Engineer: The target is a putative acetyltransferase from Halolamina salifodinae: MVILRAARDDDTPQLTEVRTSTLRERASGSYSESELAAIAPKNPDPDRGSGTIQNESFDVIVAQDDGILGFGVVHPSDCQIHGLYVKPEATGEGVGTALLEELEQRCRETGSESLFALATLNAAPFYLKRGYEKISERTISEEPEIPVIHVEKSFAEE

The starting design is a 64-residue minibinder: MYFELIDENGNEYYALYDPETRILNVVKISKKGEISPSEYKLKKRYKSVEEVEEYFRKFLKEMQ

The predicted pose of the binder on its target:
Amino acid sequence: MVILRAARDDDTPQLTEVRTSTLRERASGSYSESELAAIAPKNPDPDRGSGTIQNESFDVIVAQDDGILGFGVVHPSDCQIHGLYVKPEATGEGVGTALLEELEQRCRETGSESLFALATLNAAPFYLKRGYEKISERTISEEPEIPVIHVEKSFAEE
Amino acid sequence: MYFELIDENGNEYYALYDPETRILNVVKISKKGEISPSEYKLKKRYKSVEEVEEYFRKFLKEMQ
Repeated sequence: MVILRAARDDDTPQLTEVRTSTLRERASGSYSESELAAIAPKNPDPDRGSGTIQNESFDVIVAQDDGILGFGVVHPSDCQIHGLYVKPEATGEGVGTALLEELEQRCRETGSESLFALATLNAAPFYLKRGYEKISERTISEEPEIPVIHVEKSFAEE
Repeated sequence: MYFELIDENGNEYYALYDPETRILNVVKISKKGEISPSEYKLKKRYKSVEEVEEYFRKFLKEMQ
């Protein structure tokens, strides 16, 4: 049974591993090694993410069964997804959709009418299939510049 | 508690931390002069300016 829960400080090594392995496996066809090294270094700081978990303005949500399958990061007051990562071996189990719906709910609770992400090139199709629209192509970082897709979803009105 | 820092892209950050409320108010000024205020509530209560500055440097690295 997969559950969604808030991240804890001691999750960071597993979250870092999930993020790094997911990016390197799924994004390798879309980015050069120089670009991958900038966003997902092979030997990441295992404590990456602890600053974000310590910031109450961010929600970090973990999907777990026996172990961590994936996680998502959202800043609800800015209505921005900062990350969404699912282990390759958990693909096709609805984990990504469940995480996304939870992040969307966190933003809906602030009264926001939309939610956006700066998606890696390989991840953009996942969002587009779930009601997001491509707004523009952007870059993050400066050396190297990393191409991403700005995607946005408008919430339905009542 | 007050501190300033400049990141690798030349953005300036002016930060004020109140340990009683655990609120960190930050004003970012880009190289082009764009002003972006942010307010963060931190889970830990930092007791010195050095500690909260170290936290903020770590947090900034996680944002990009």

Where do they meet?

Analyst: Mainly along target residues D47 to F58. The binder's helix lies against D47 to T52, while its fourth strand and the next loop follow I53 to E56. Structures and binding changes here are all computed by a structure prediction model, not measured.

Engineer: Each round changes the binder and is compared with the best design so far; contact partners are target residues unless stated. First, R22I and Y55F. R22 forms a salt bridge with E56, and Y55 hydrogen-bonds to G51's backbone. Is predicted binding up, down or flat?

Analyst: Down. F55 rests against G51 and Q54, but both polar links are gone, and either loss could be responsible.

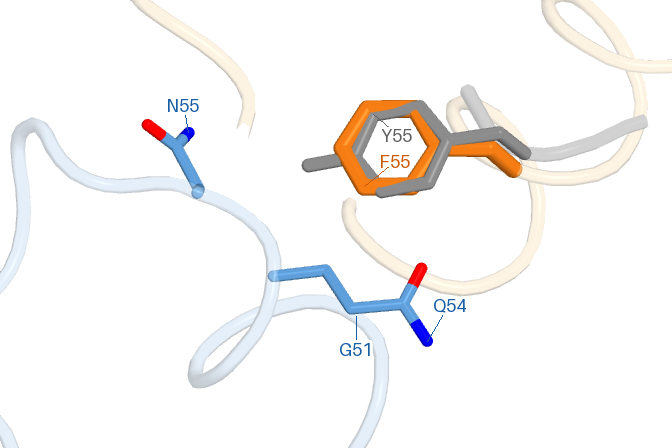
Y55F near target G51, Q54 and N55, with the old side chain gray, the new orange and target residues blue. Only one of the repeated predictions is pictured each time, with dashes for its possible hydrogen bonds; the text counts only contacts that most of the models share.

Engineer: K41S, K58Y, E62A and Q64M. K41 pairs backbones with E56, K58 bridges to D47, E62 hydrogen-bonds along R48 to T52, and Q64 grazes I140. Is recognition compromised?

Analyst: Yes, predicted recognition suffers, and the placement is uncertain. Losing E62's network is a plausible cause, though not isolated.

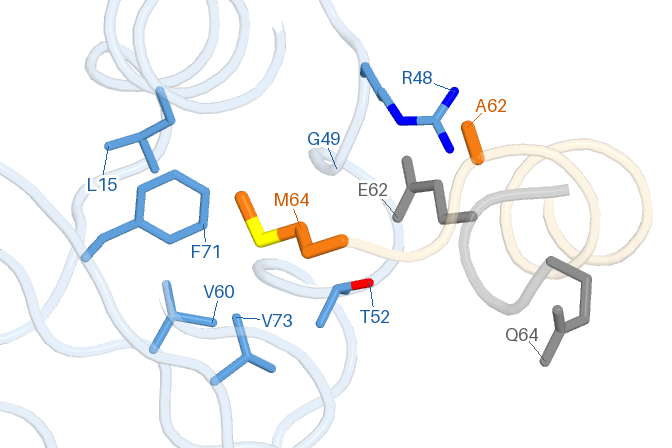
E62A and Q64M near target R48, G49 and T52.

Engineer: S48T and E62D. Binder S48 has no stable partner, while E62 holds R48 to T52. Is binding tighter?

Analyst: No, predicted binding is essentially unchanged, so neither is kept. D62 retains most of the hydrogen bonds, probably because a shorter carboxylate can still accept them from backbone NH groups.

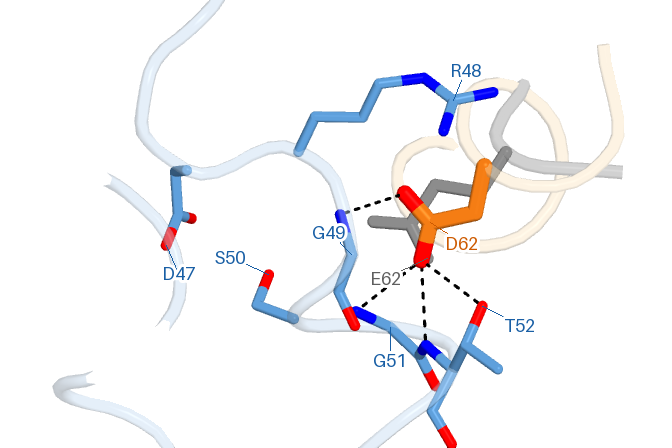
E62D beside target D47 to T52.

Engineer: K41Q, K43H, E62Q and Q64N. K41 and K43 pair backbones with E56 and Q54, E62 has its network, and Q64 brushes I140. True or false: this binds less well.

Analyst: True, far less well in the prediction, with no reliable placement. Position 62 may need its charge, but the other changes cloud that.

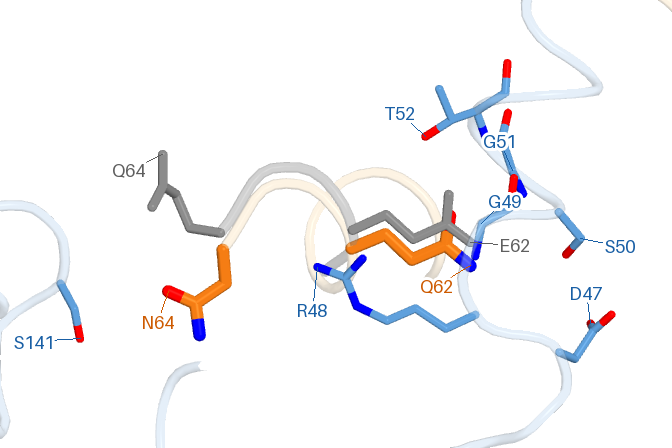
E62Q and Q64N, overlaid on the earlier pose, near target D47 to T52 and S141.

Engineer: E4K and Q64I. E4, in the first strand, has no stable partner; terminal Q64 skims I140. Help or hurt?

Analyst: They help predicted binding, and both carry forward. I64's backbone hydrogen-bonds to R19 and R48, and binder E39 gains a backbone bond with S57. Isoleucine may position the tail better, although K4, without contacts, could also contribute.

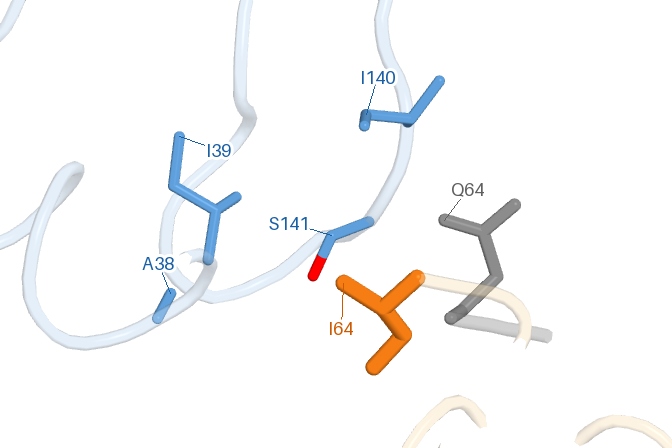
Q64I near target A38, I39, I140 and S141.

Engineer: Y55E and F59V, both in the helix. Y55 bonds to G51; F59 sits against T52, N55 and F58. Up, down or flat?

Analyst: Sharply down in the model, with no dependable pose. Removing both rings probably strips away much of the helix's packing surface.

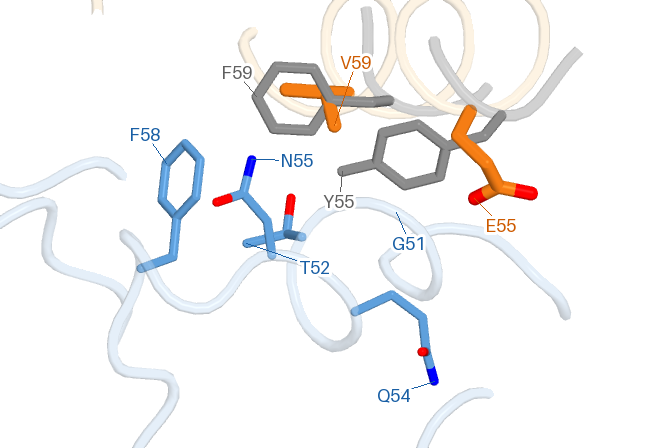
F59V and Y55E near target G51, T52, Q54, N55 and F58.

Engineer: E39A, K43Y, Y55F and F59V. E39 bonds to S57, K43 to I53 and Q54, and Y55 to G51; F59 covers T52, N55 and F58. Does recognition suffer?

Analyst: Yes, severely, the model predicts, and the pose is again uncertain. Valine may be too small at 59, but it never appears alone.

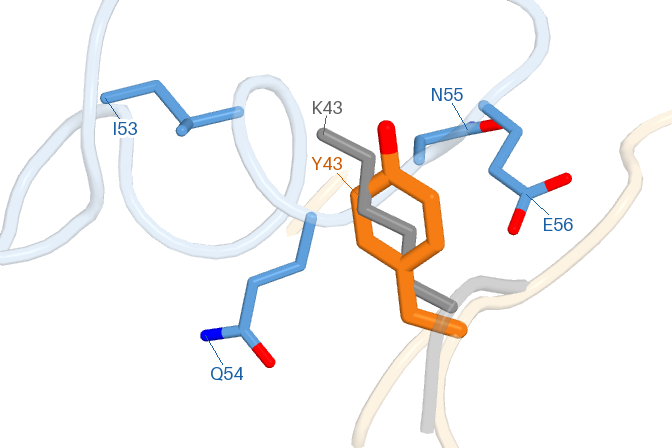
K43Y beside target I53 to E56.

Engineer: Y55F with E62D. The old residues bond to G51 and to R48 through T52, respectively. Any tighter?

Analyst: No, predicted binding is far weaker. F55 loses the G51 hydrogen bond, and binder K58 loses links to D45 and D47. Since E62D was tolerated earlier, I suspect the missing hydroxyl, or the combination.

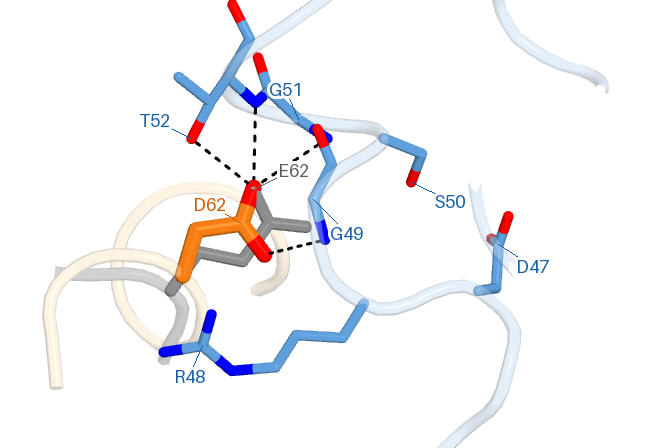
E62D alongside target D47 to T52.

Engineer: R22H, K31S, K41Y and K58E. R22 and K41 contact E56, K31 grazes E142, and K58 bridges to D45 and D47. True or false: binding weakens.

Analyst: True, and the predicted drop is large. S31 bonds to E142 and Y41 keeps the backbone pairing, but H22 loses E56, and E58 puts negative charge near D45. That repulsion probably contributes.

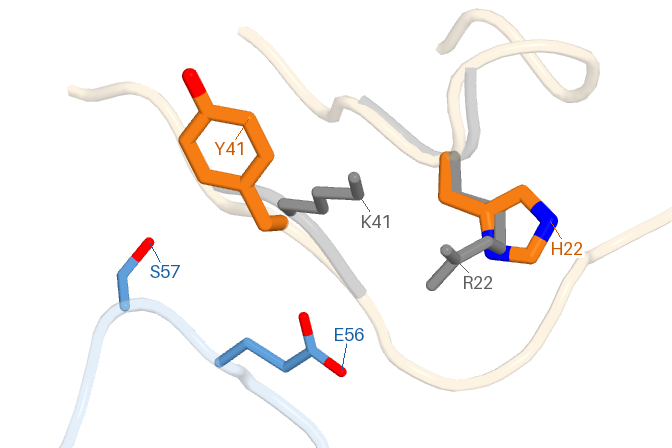
K41Y and R22H beside target E56 and S57.

Engineer: K58Y and F59L. K58 pairs with those two aspartates, and F59 lies on T52, N55 and F58. Help or hurt?

Analyst: They hurt predicted binding. Y58 hydrogen-bonds to D45 and D47's backbone but cannot form salt bridges. L59 misses N55, and binder E62 loses a bond to T52. New strand contacts with H75 and D78 apparently don't compensate.

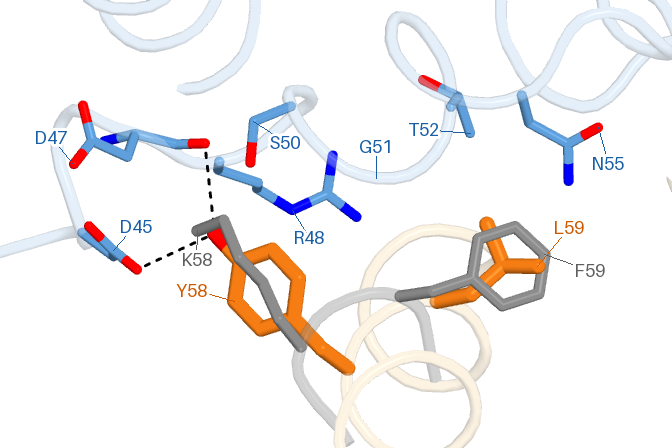
K58Y and F59L near target D45, D47, G51, T52 and N55.

Engineer: K41N and K44E. K41 pairs with E56, and K44 leans on Q54. Up, down or flat?

Analyst: Flat in the prediction, so neither stays. N41 keeps the backbone pairing and adds a bond with S57; E44 still touches Q54. Binder R22 loses its salt bridge, suggesting that link is dispensable here.

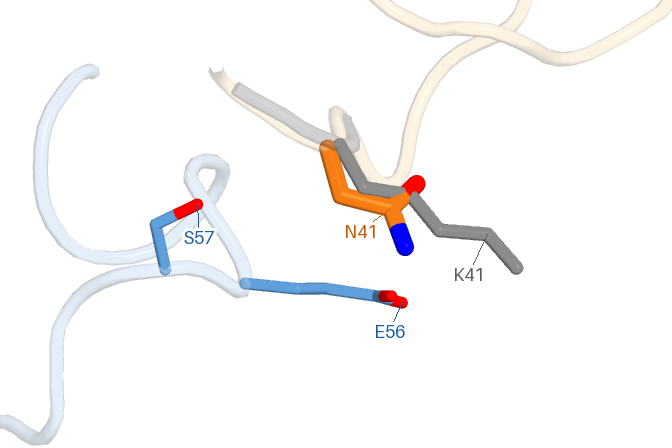
K41N beside target E56 and S57.

Engineer: S38Y and Y40T, in the fourth strand. S38 has no stable partner, and Y40 rests on N55. Is recognition compromised?

Analyst: No, predicted recognition improves, and both are kept. T40 hydrogen-bonds to N55 and S57, and binder K44 gains a bridge to D9, though a few contacts elsewhere lapse. A small hydroxyl side chain seems to suit this polar loop. Y38 makes no lasting contact, but an indirect contribution is possible.

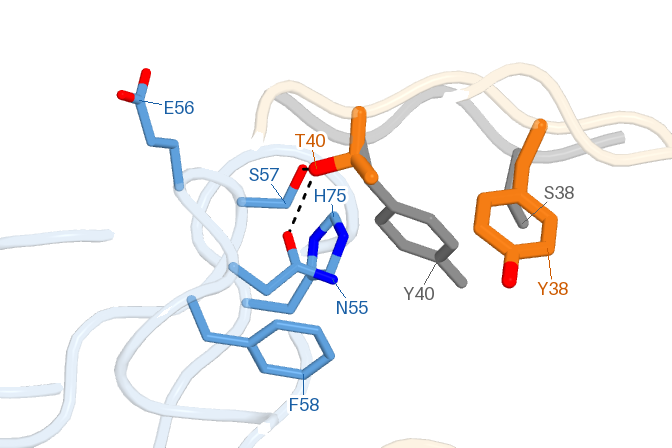
Y40T and S38Y near target N55 to F58 and H75.

Engineer: N9F and E62K. Loop residue N9 touches E142, and E62 holds R48 to T52. Does this bind more tightly?

Analyst: No, modelled binding is far weaker, with no trustworthy pose. Lysine cannot accept hydrogen bonds as a carboxylate does, which is the likelier explanation, though F9 may matter too.

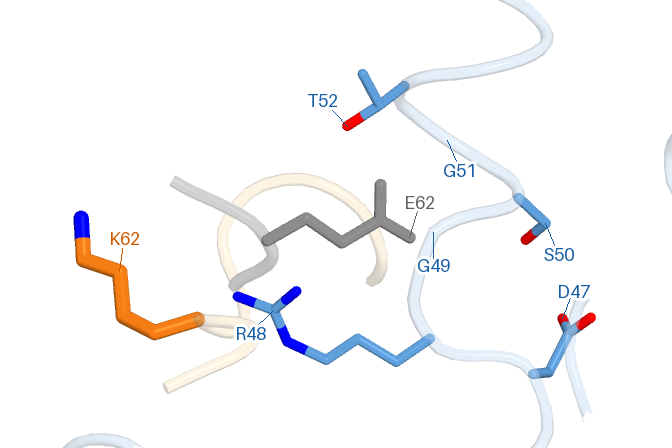
E62K, overlaid on the earlier pose, beside target D47 to T52.

Engineer: L42V and I64Q. L42 now only brushes Q54 to E56, and I64 grazes R19, R48, I140 and S141. True or false: this binds less well.

Analyst: True, much less well by prediction. V42 still brushes Q54 and E56, while Q64 has no stable partner. Such faint contacts don't explain so large a drop.

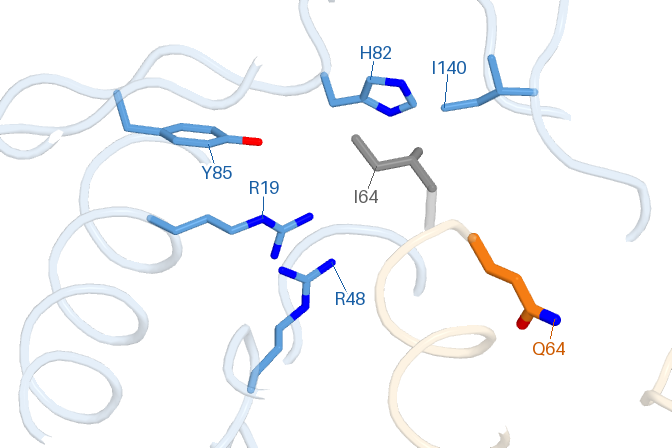
I64Q near target R19, R48, H82, Y85 and I140.

Engineer: I6K, A15V, E39R and K41R. Strand residues I6 and A15 lack stable partners, E39 skims S57, and K41 pairs with E56. Help or hurt?

Analyst: They help in the model, and all carry forward. R41 keeps the backbone pairing and adds a salt bridge with E56, and binder Y38 gains a hydrogen bond to H75. K6, V15 and R39 add no contacts. Arginine's reach may matter, but no change is isolated.

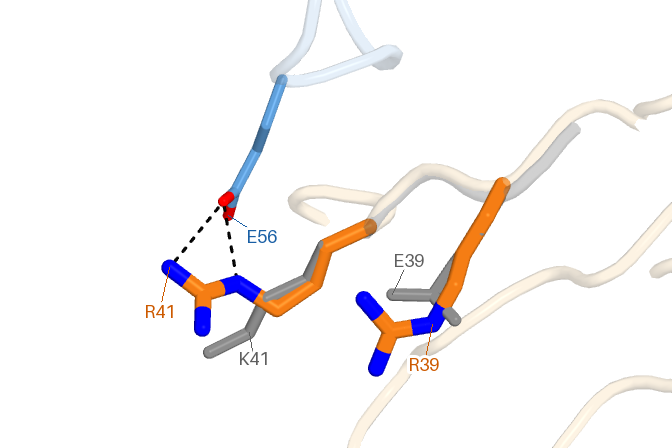
K41R and E39R beside target E56.

Engineer: Y38N and R41F. Y38 bonds to N55 and H75, and R41 bridges to E56. Up, down or flat?

Analyst: Down, as predicted by the model. N38 loses its partners. F41 keeps the backbone pairing, but E56 loses its bridges to binder positions 41 and 22. Either change could explain it.

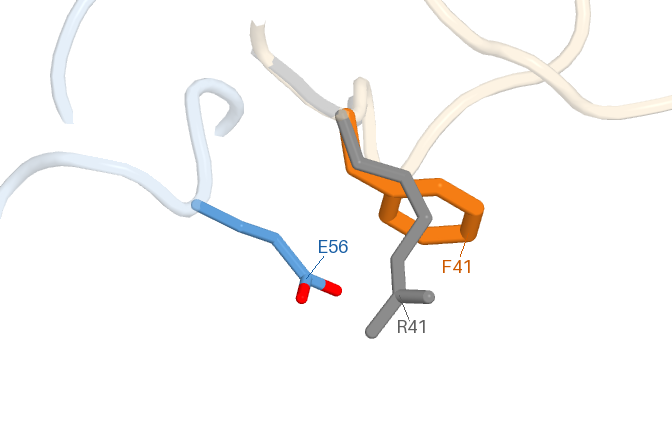
R41F beside target E56.

Engineer: Y55F and F59Y. Y55 bonds to G51, and F59 nestles against T52, N55 and F58. Does this compromise recognition?

Analyst: Yes, heavily in the prediction. Both new rings touch only G51. The hydrogen bond at 55 is gone, and a hydroxyl at 59 may fit that packing site poorly.

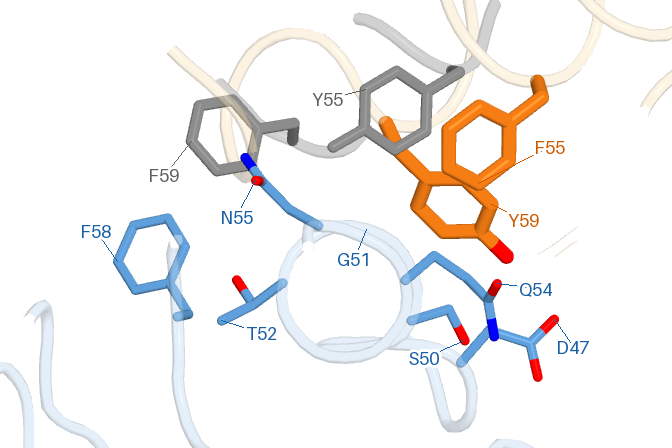
F59Y and Y55F near target G51, T52, N55 and F58.

Engineer: Which design is best overall?

Analyst: The one carrying E4K, I6K, A15V, S38Y, E39R, Y40T, K41R and Q64I. It has a confident modelled interface and far better predicted binding than the start: MYFKLKDENGNEYYVLYDPETRILNVVKISKKGEISPYRTRLKKRYKSVEEVEEYFRKFLKEMI

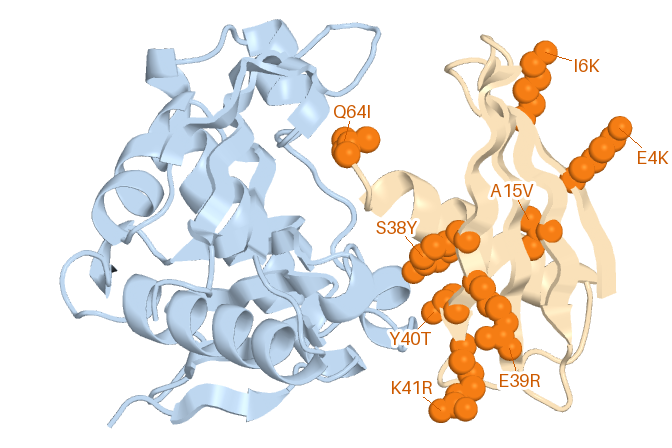
The final complex, target pale blue and binder pale orange, with side chains that differ from the start as orange spheres.

Engineer: What does this target want from a binder?

Analyst: On the binder's helix, the predictions favor a carboxylate at 62 for the target's G49 to T52 backbone, tyrosine at 55 for G51, lysine at 58 for D47, and phenylalanine at 59 against T52, N55 and F58. Along the strand and loop, they favor backbone pairing at 41 and 43, arginine at 41 for E56, threonine at 40 for N55 and S57, and tyrosine at 38 for H75. Isoleucine at 64 is favored for less clear reasons.

They disfavor removing the negative charge at 62, placing one at 58, dropping the hydroxyl at 55, or replacing F59. Every change came with others, so these preferences remain inferences.